Scientist: The target is an AP2 domain-containing protein from Actinomycetes: MTTTKRPYRNVRRSHGGDRWEAIAPRNGTSHYIGTFDTPEEAKRASLIAQAEHLEAKAAAYRIEAEEIAR

The starting minibinder is: MSEEIIKLAKALLKKVKKLEKWIKIYKKMIEILFDGANSNNHDDGDDHPGPDELDDKIQDIVDKLEKDVNRVEAINEKIKAILKEAKKKKK

Predicted structure:
């Protein structure tokens, strides 16, 4: 039980205990992004990875919609 | 070809462009909160919002954006299925 640390969403303590894993959900599945020295670094990496994944999906759908509308 | 489908695709395109703009804004917000808050050249950490509160709020916004992108995907798949079915049902 970690009583003094607030867990960030999509951030978990590493197996070794002193580092932090960043995870990003993609299509309902969690994807490992990286391991970082602080939970703040891991959370930033997770949020950026989530935003970049959504940006890539939106761009792909924009291209498809443009072709249909042409 | 169906003009209804083209109309739907144009409406979808407008929504997707708006989503792309919002995603760019949130990427900038993330950079500001986790690097830029310290890079705002302010070391008196008591005056800017803590990452914990904004983290939950940003995560909720990212979750909403993902939901909207998935909804866009579903509509696009419906359009493609309608087009595919129209081609195959011709006798």

None of these binders has been made or tested, so every structure and outcome is a prediction.

Is I30->D + I58->M in the binder an upgrade?

Colleague: No, more of a predicted sidegrade, so the starting design stays. Binder I30 rests against target L47 and I48, whereas D30 keeps I48 and trades L47 for a salt bridge to target R44. Binder position 58 also loses most of its contact with L47. The new charge pair may offset the lost packing.

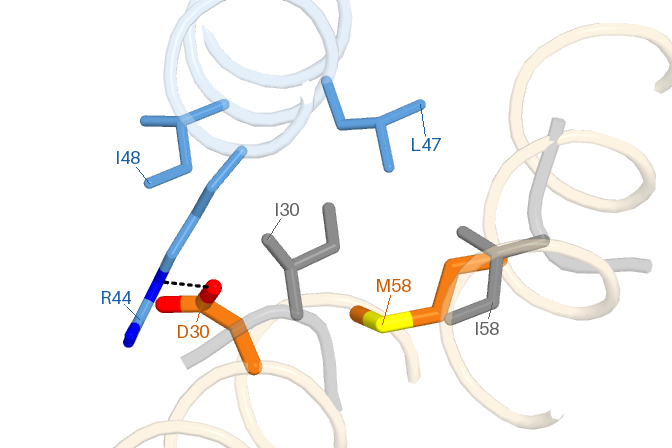
I30->D + I58->M near target R44, L47 and I48, with old side chains gray, new ones orange and target residues blue. These views use one predicted model apiece and draw its polar contacts as dashes; the description keeps to bonds found in a majority of the models.

Scientist: Is K27->R bad news for predicted binding?

Colleague: Yes, modelled binding suffers. Arginine keeps the lysine's contact with target A51 and its salt bridge to E55. Elsewhere, some packing against target R62 and K43 disappears while binder Y26 gains a hydrogen bond, so the contacts offer no clear explanation.

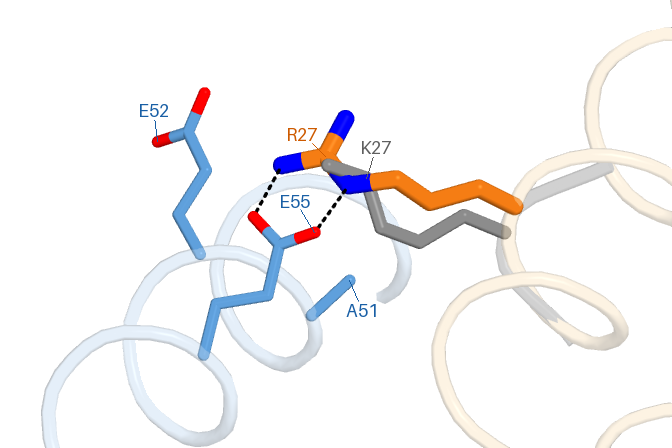
K27->R beside target A51, E52 and E55.

Scientist: Should I23->N + D35->Y be considered a gain-of-binding variant?

Colleague: No, it is predicted to lose binding. Binder I23, in the first helix, lies against target A51, L54 and E55, while D35 only grazes target R44. Polar asparagine may suit that largely nonpolar patch poorly, but the variant cannot be placed reliably, so its contacts are unknown.

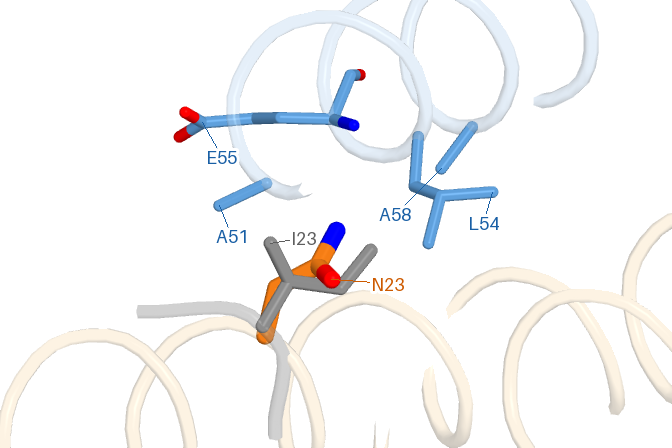
I23->N with target A51, L54, E55 and A58.

Scientist: Is D55->I + K80->H expected to enhance or reduce affinity?

Colleague: It is expected to enhance it greatly, making this the best design so far. In the binder's second helix, I55 gives up the aspartate's salt bridge to target K43 but still packs against Y8 and K43. Binder H80 makes a hydrogen bond to target E64 in place of a salt bridge. Isoleucine may better suit the tyrosine ring and the lysine's hydrocarbon stem, though neither replacement can be credited alone.

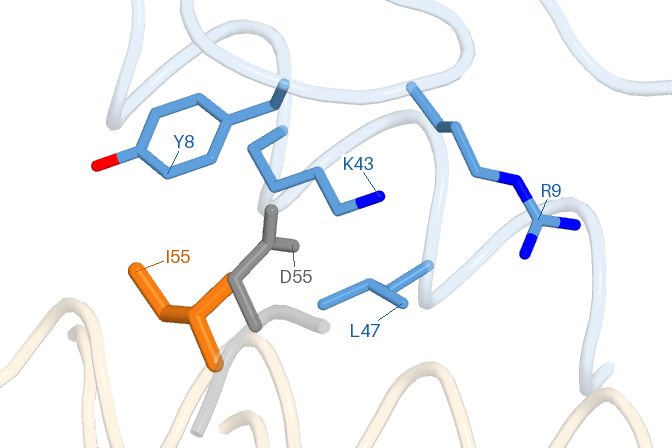
D55->I among target Y8, R9, K43 and L47.

Scientist: With those carried forward, what would you expect I6->V + F34->H to do to binding?

Colleague: Weaken it, according to the prediction. Binder V6 settles against target A69, but where F34 spans target E40, R44 and L47, histidine reaches only R44. Binder D35 also loses its salt bridge to R44. A smaller, more polar ring may cover this surface less well.

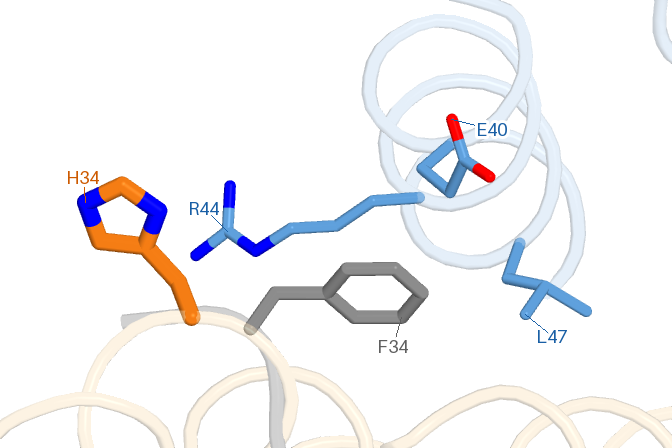
F34->H facing target E40, R44 and L47.

Scientist: Is I6->A + K27->R an upgrade?

Colleague: No, a predicted downgrade. Binder I6 only brushes target I68 and A69, and alanine makes no lasting contact. Binder R27 adds a salt bridge to target E52 alongside the one to E55. Arginine also fares worse alone, so it may contribute here despite the extra charge pair.

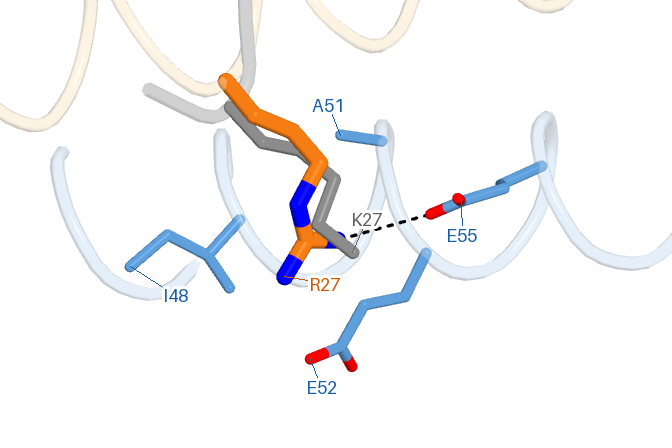
K27->R with target I48, A51, E52 and E55.

Scientist: Is I30->V bad news for binding?

Colleague: No, good news: predicted binding rises, and this becomes the best design so far. Valine keeps the contacts with target L47 and I48, and binder K27 now reaches I48 too. Trimming a carbon while staying hydrophobic may let the first helix sit more snugly.

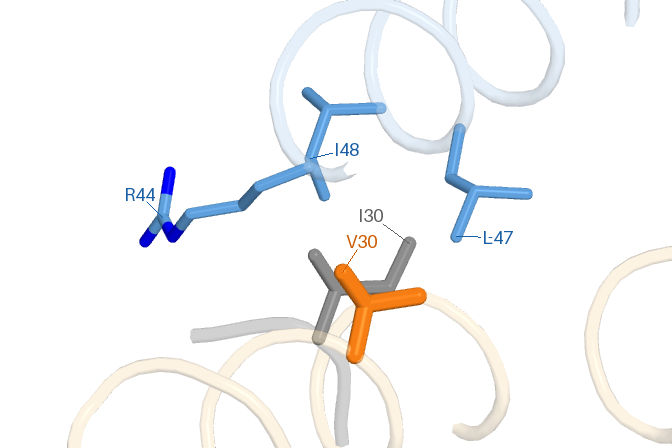
I30->V beside target R44, L47 and I48.

Scientist: With V30 kept, does Y26->W + E66->R count as a gain-of-binding variant?

Colleague: No, it loses binding in the prediction. Binder W26 still meets target L47 and A51 but lacks the tyrosine's hydrogen bond to the L47 backbone. Binder R66 leans on target L54 as the glutamate does. Either the missing bond or the charge reversal could be responsible.

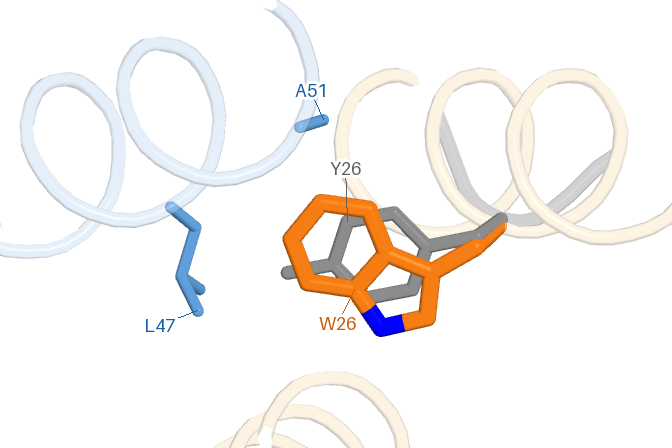
Y26->W next to target L47 and A51.

Scientist: Is I23->V + E66->I expected to be affinity-enhancing or affinity-reducing?

Colleague: Expected to be strongly reducing. Binder V23 retains target A51 and E55 but no longer reaches L54, which binder position 66 still touches. Binder K10, K17 and K27 also lose packing. Position 23 may need more reach than valine offers, although its effect is not isolated.

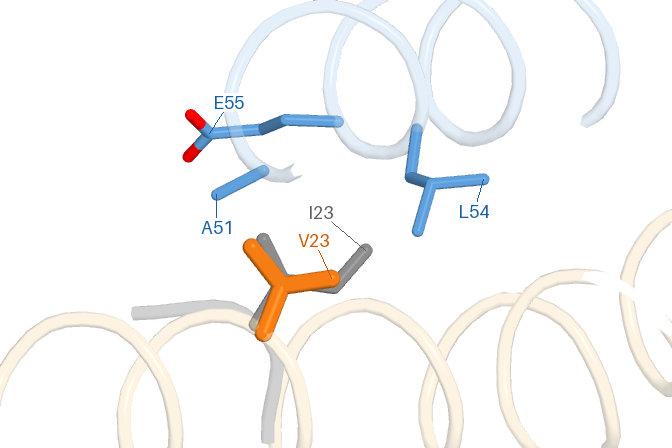
I23->V against target A51, L54 and E55.

Scientist: What, if anything, should E20->M do to binding strength?

Colleague: Probably nothing: the prediction is about level, so E20 stays. Methionine gives up the salt bridge to target R62 but lies across A58, A59 and R62. Binder K17 now sits close to that like-charged arginine, so broader packing may be cancelled by poorer electrostatics.

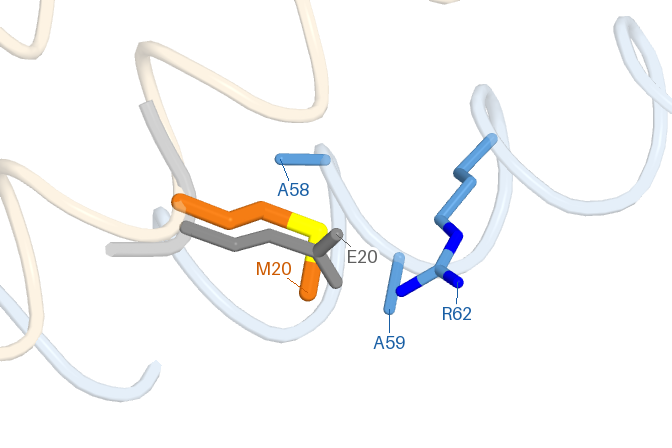
E20->M near target A58, A59 and R62.

Scientist: Is I23->F + Y26->L an upgrade?

Colleague: No, a computed sidegrade, and it is not kept. Binder F23 holds target L54 and E55 but loses A51, while binder L26 keeps A51 and loses its hold on L47. Binder A9 and L12 gain packing around target A65, which may compensate.

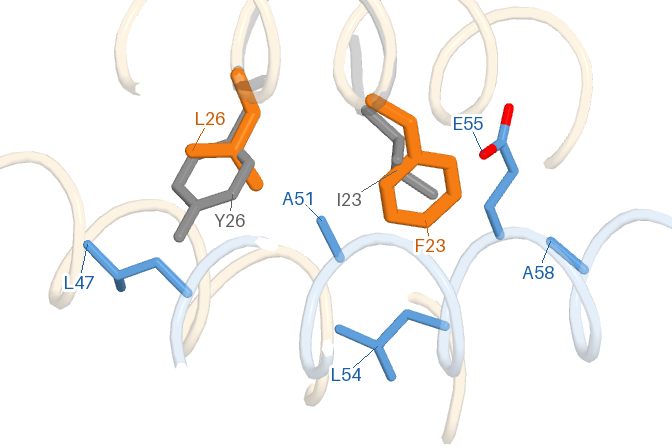
I23->F + Y26->L with target L47, A51, L54, E55 and A58.

Scientist: Is E66->M + E73->D bad news for binding?

Colleague: Yes, predicted binding suffers badly. Yet binder M66 adds target P25 and Q50 to its L54 contact, and binder D73 preserves the salt bridge to target K57 and the hydrogen bond to Y61. Some first-helix packing on target A69 and I48 goes, but the local contacts do not explain so large a drop.

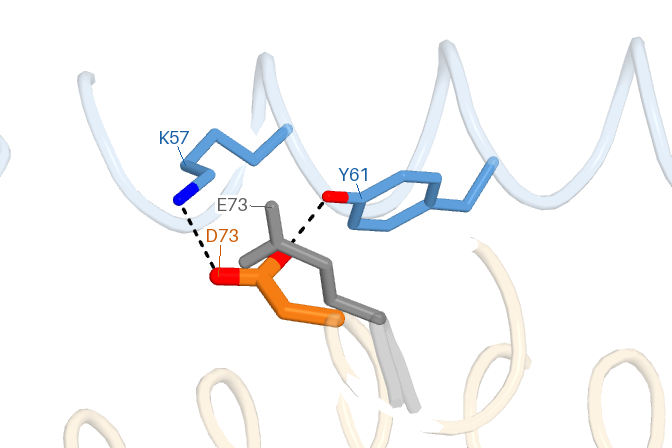
E73->D beside target K57 and Y61.

Scientist: Should I23->H + Q59->D be considered a gain-of-binding variant?

Colleague: No, modelled binding falls. Binder H23 loses target A51. In the second helix, D59 forms salt bridges to target R9 and K43 but gives up the glutamine's hydrogen bond to Q50 and its packing on L47. The new charge pairs apparently do not repay the combined losses.

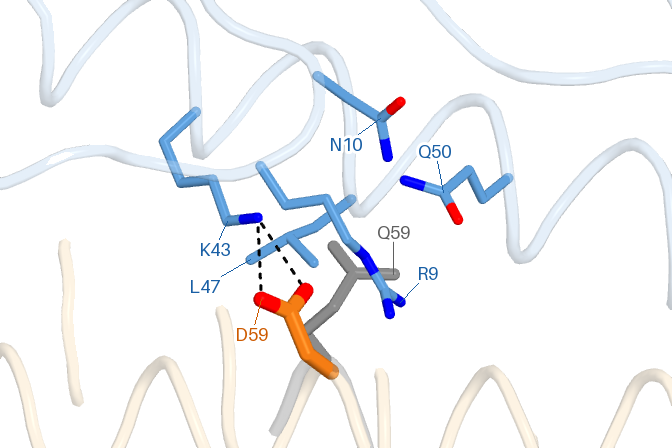
Q59->D among target R9, N10, K43, L47 and Q50.

Scientist: Is Q59->K alone expected to enhance or reduce affinity?

Colleague: It is expected to reduce it sharply. Lysine loses the hydrogen bonds to target K43 and Q50 and the contact with L47, and merely skims R9. Binder D63 also loses its salt bridge to R9. A positive charge is probably unwelcome near target R9 and K43, where glutamine's neutral amide can both donate and accept hydrogen bonds.

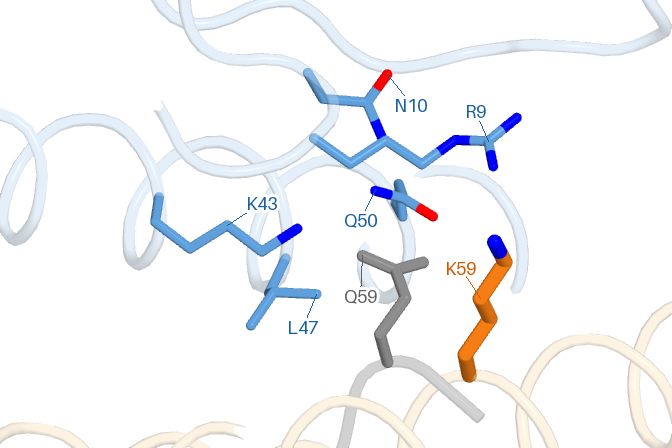
Q59->K among target R9, N10, K43, L47 and Q50.

Scientist: What would you expect D52->S + I55->L to do to binding?

Colleague: I would expect it to weaken. Binder S52 touches target Y8 without the aspartate's hydrogen bond, while binder L55 meets target Y8 and K43 just as isoleucine does. Binder V30, F34 and D35 lose contacts nearby. The lost bond or leucine's different branching might unsettle this end of the interface.

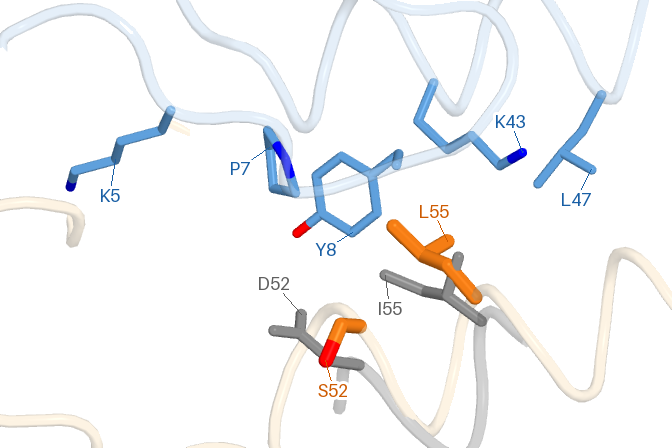
D52->S + I55->L with target K5, P7, Y8, K43 and L47.

Scientist: Is L13->I + V16->A an upgrade?

Colleague: Yes, a predicted upgrade, and now the best design so far. Binder I13 keeps target A65 and E66 but leaves R62, and binder A16 still touches target A58 and R62. Binder A9 shifts from target A69 to A65, and binder L12 gains target Y61 and A65. Together the replacements may let the first helix settle closer.

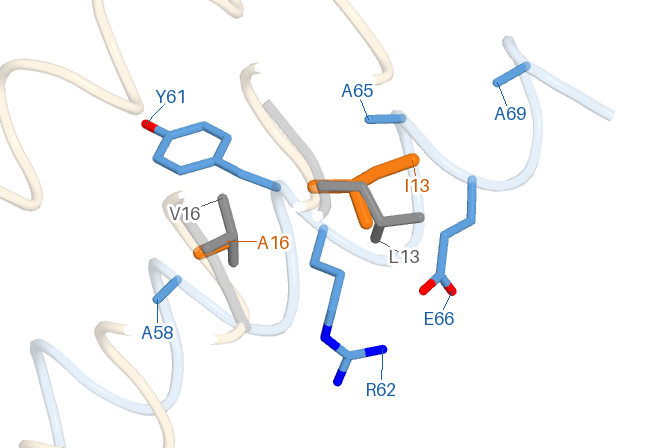
L13->I + V16->A along target A58, Y61, R62, A65, E66 and A69.

Scientist: On that design, is M1->P bad news for binding?

Colleague: No, the prediction is neutral, and M1 stays. At the binder's tip, methionine has no stable contact and proline only grazes target I68, so little seems to be at stake.

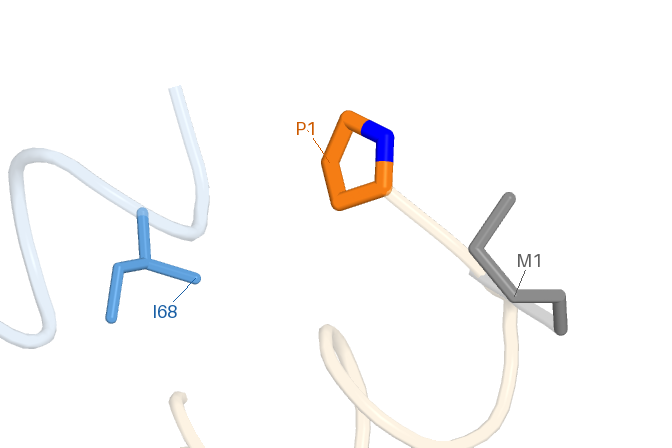
M1->P near target I68, with the old binder laid onto the new pose.

Scientist: Does A16->Y + L65->E count as a gain-of-binding variant?

Colleague: No, it is predicted to lose a great deal of binding. Binder Y16 adds target Y61 to its contacts, but binder L12 and V72 lose that same residue, suggesting that the bulky ring crowds them away. Binder position 65 hardly meets target L54 either way, though placing a charge there could also contribute.

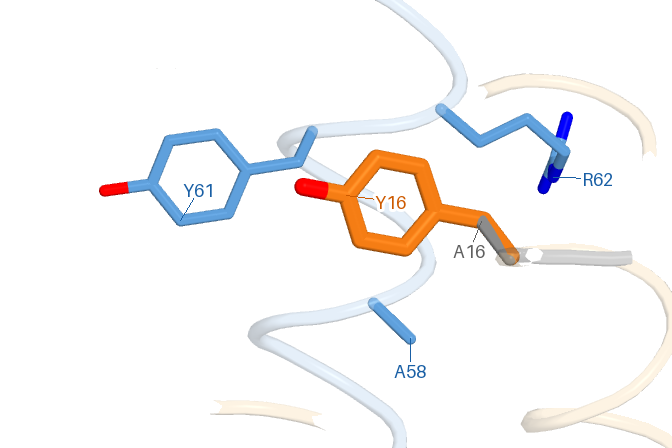
A16->Y against target A58, Y61 and R62.

Scientist: Which design is best overall?

Colleague: The one carrying L13->I + V16->A + I30->V + D55->I + K80->H, which is predicted to bind far better than the start, with a confidently modelled interface: MSEEIIKLAKALIKKAKKLEKWIKIYKKMVEILFDGANSNNHDDGDDHPGPDELIDKIQDIVDKLEKDVNRVEAINEKIHAILKEAKKKKK

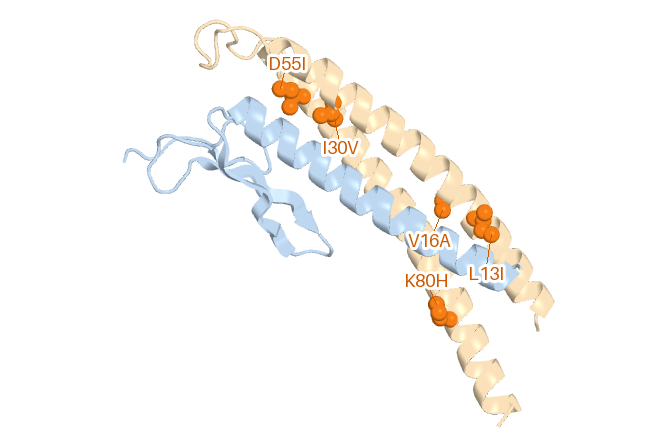
The final complex, with the target pale blue, the binder pale orange and side chains that differ from the start as orange spheres.

Scientist: So what does this target want from a binder?

Colleague: The predictions favor two helices with closely fitted nonpolar side chains along the target's helix. On the binder's first helix, that means I13 with a small A16 near target A58 to E66, I23 reaching target L54, a compact V30 on target L47 and I48, and F34 over target R44 and L47.

On the second helix, they favor hydrophobic I55 against target Y8 and K43, together with H80 hydrogen-bonding to target E64. They also favor keeping neutral, polar Q59 at target K43 and Q50, and the glutamates at binder positions 66 and 73, facing target L54, K57 and Y61.

The clearest things to avoid in the binder are lysine at 59 and arginine at 27, each predicted to weaken binding alone. Paired variants also argue, less directly, against a bulky ring at 16, short or polar side chains at 23, and histidine at 34. An added salt bridge is no guarantee of a predicted gain, and side-chain fit appears to matter more.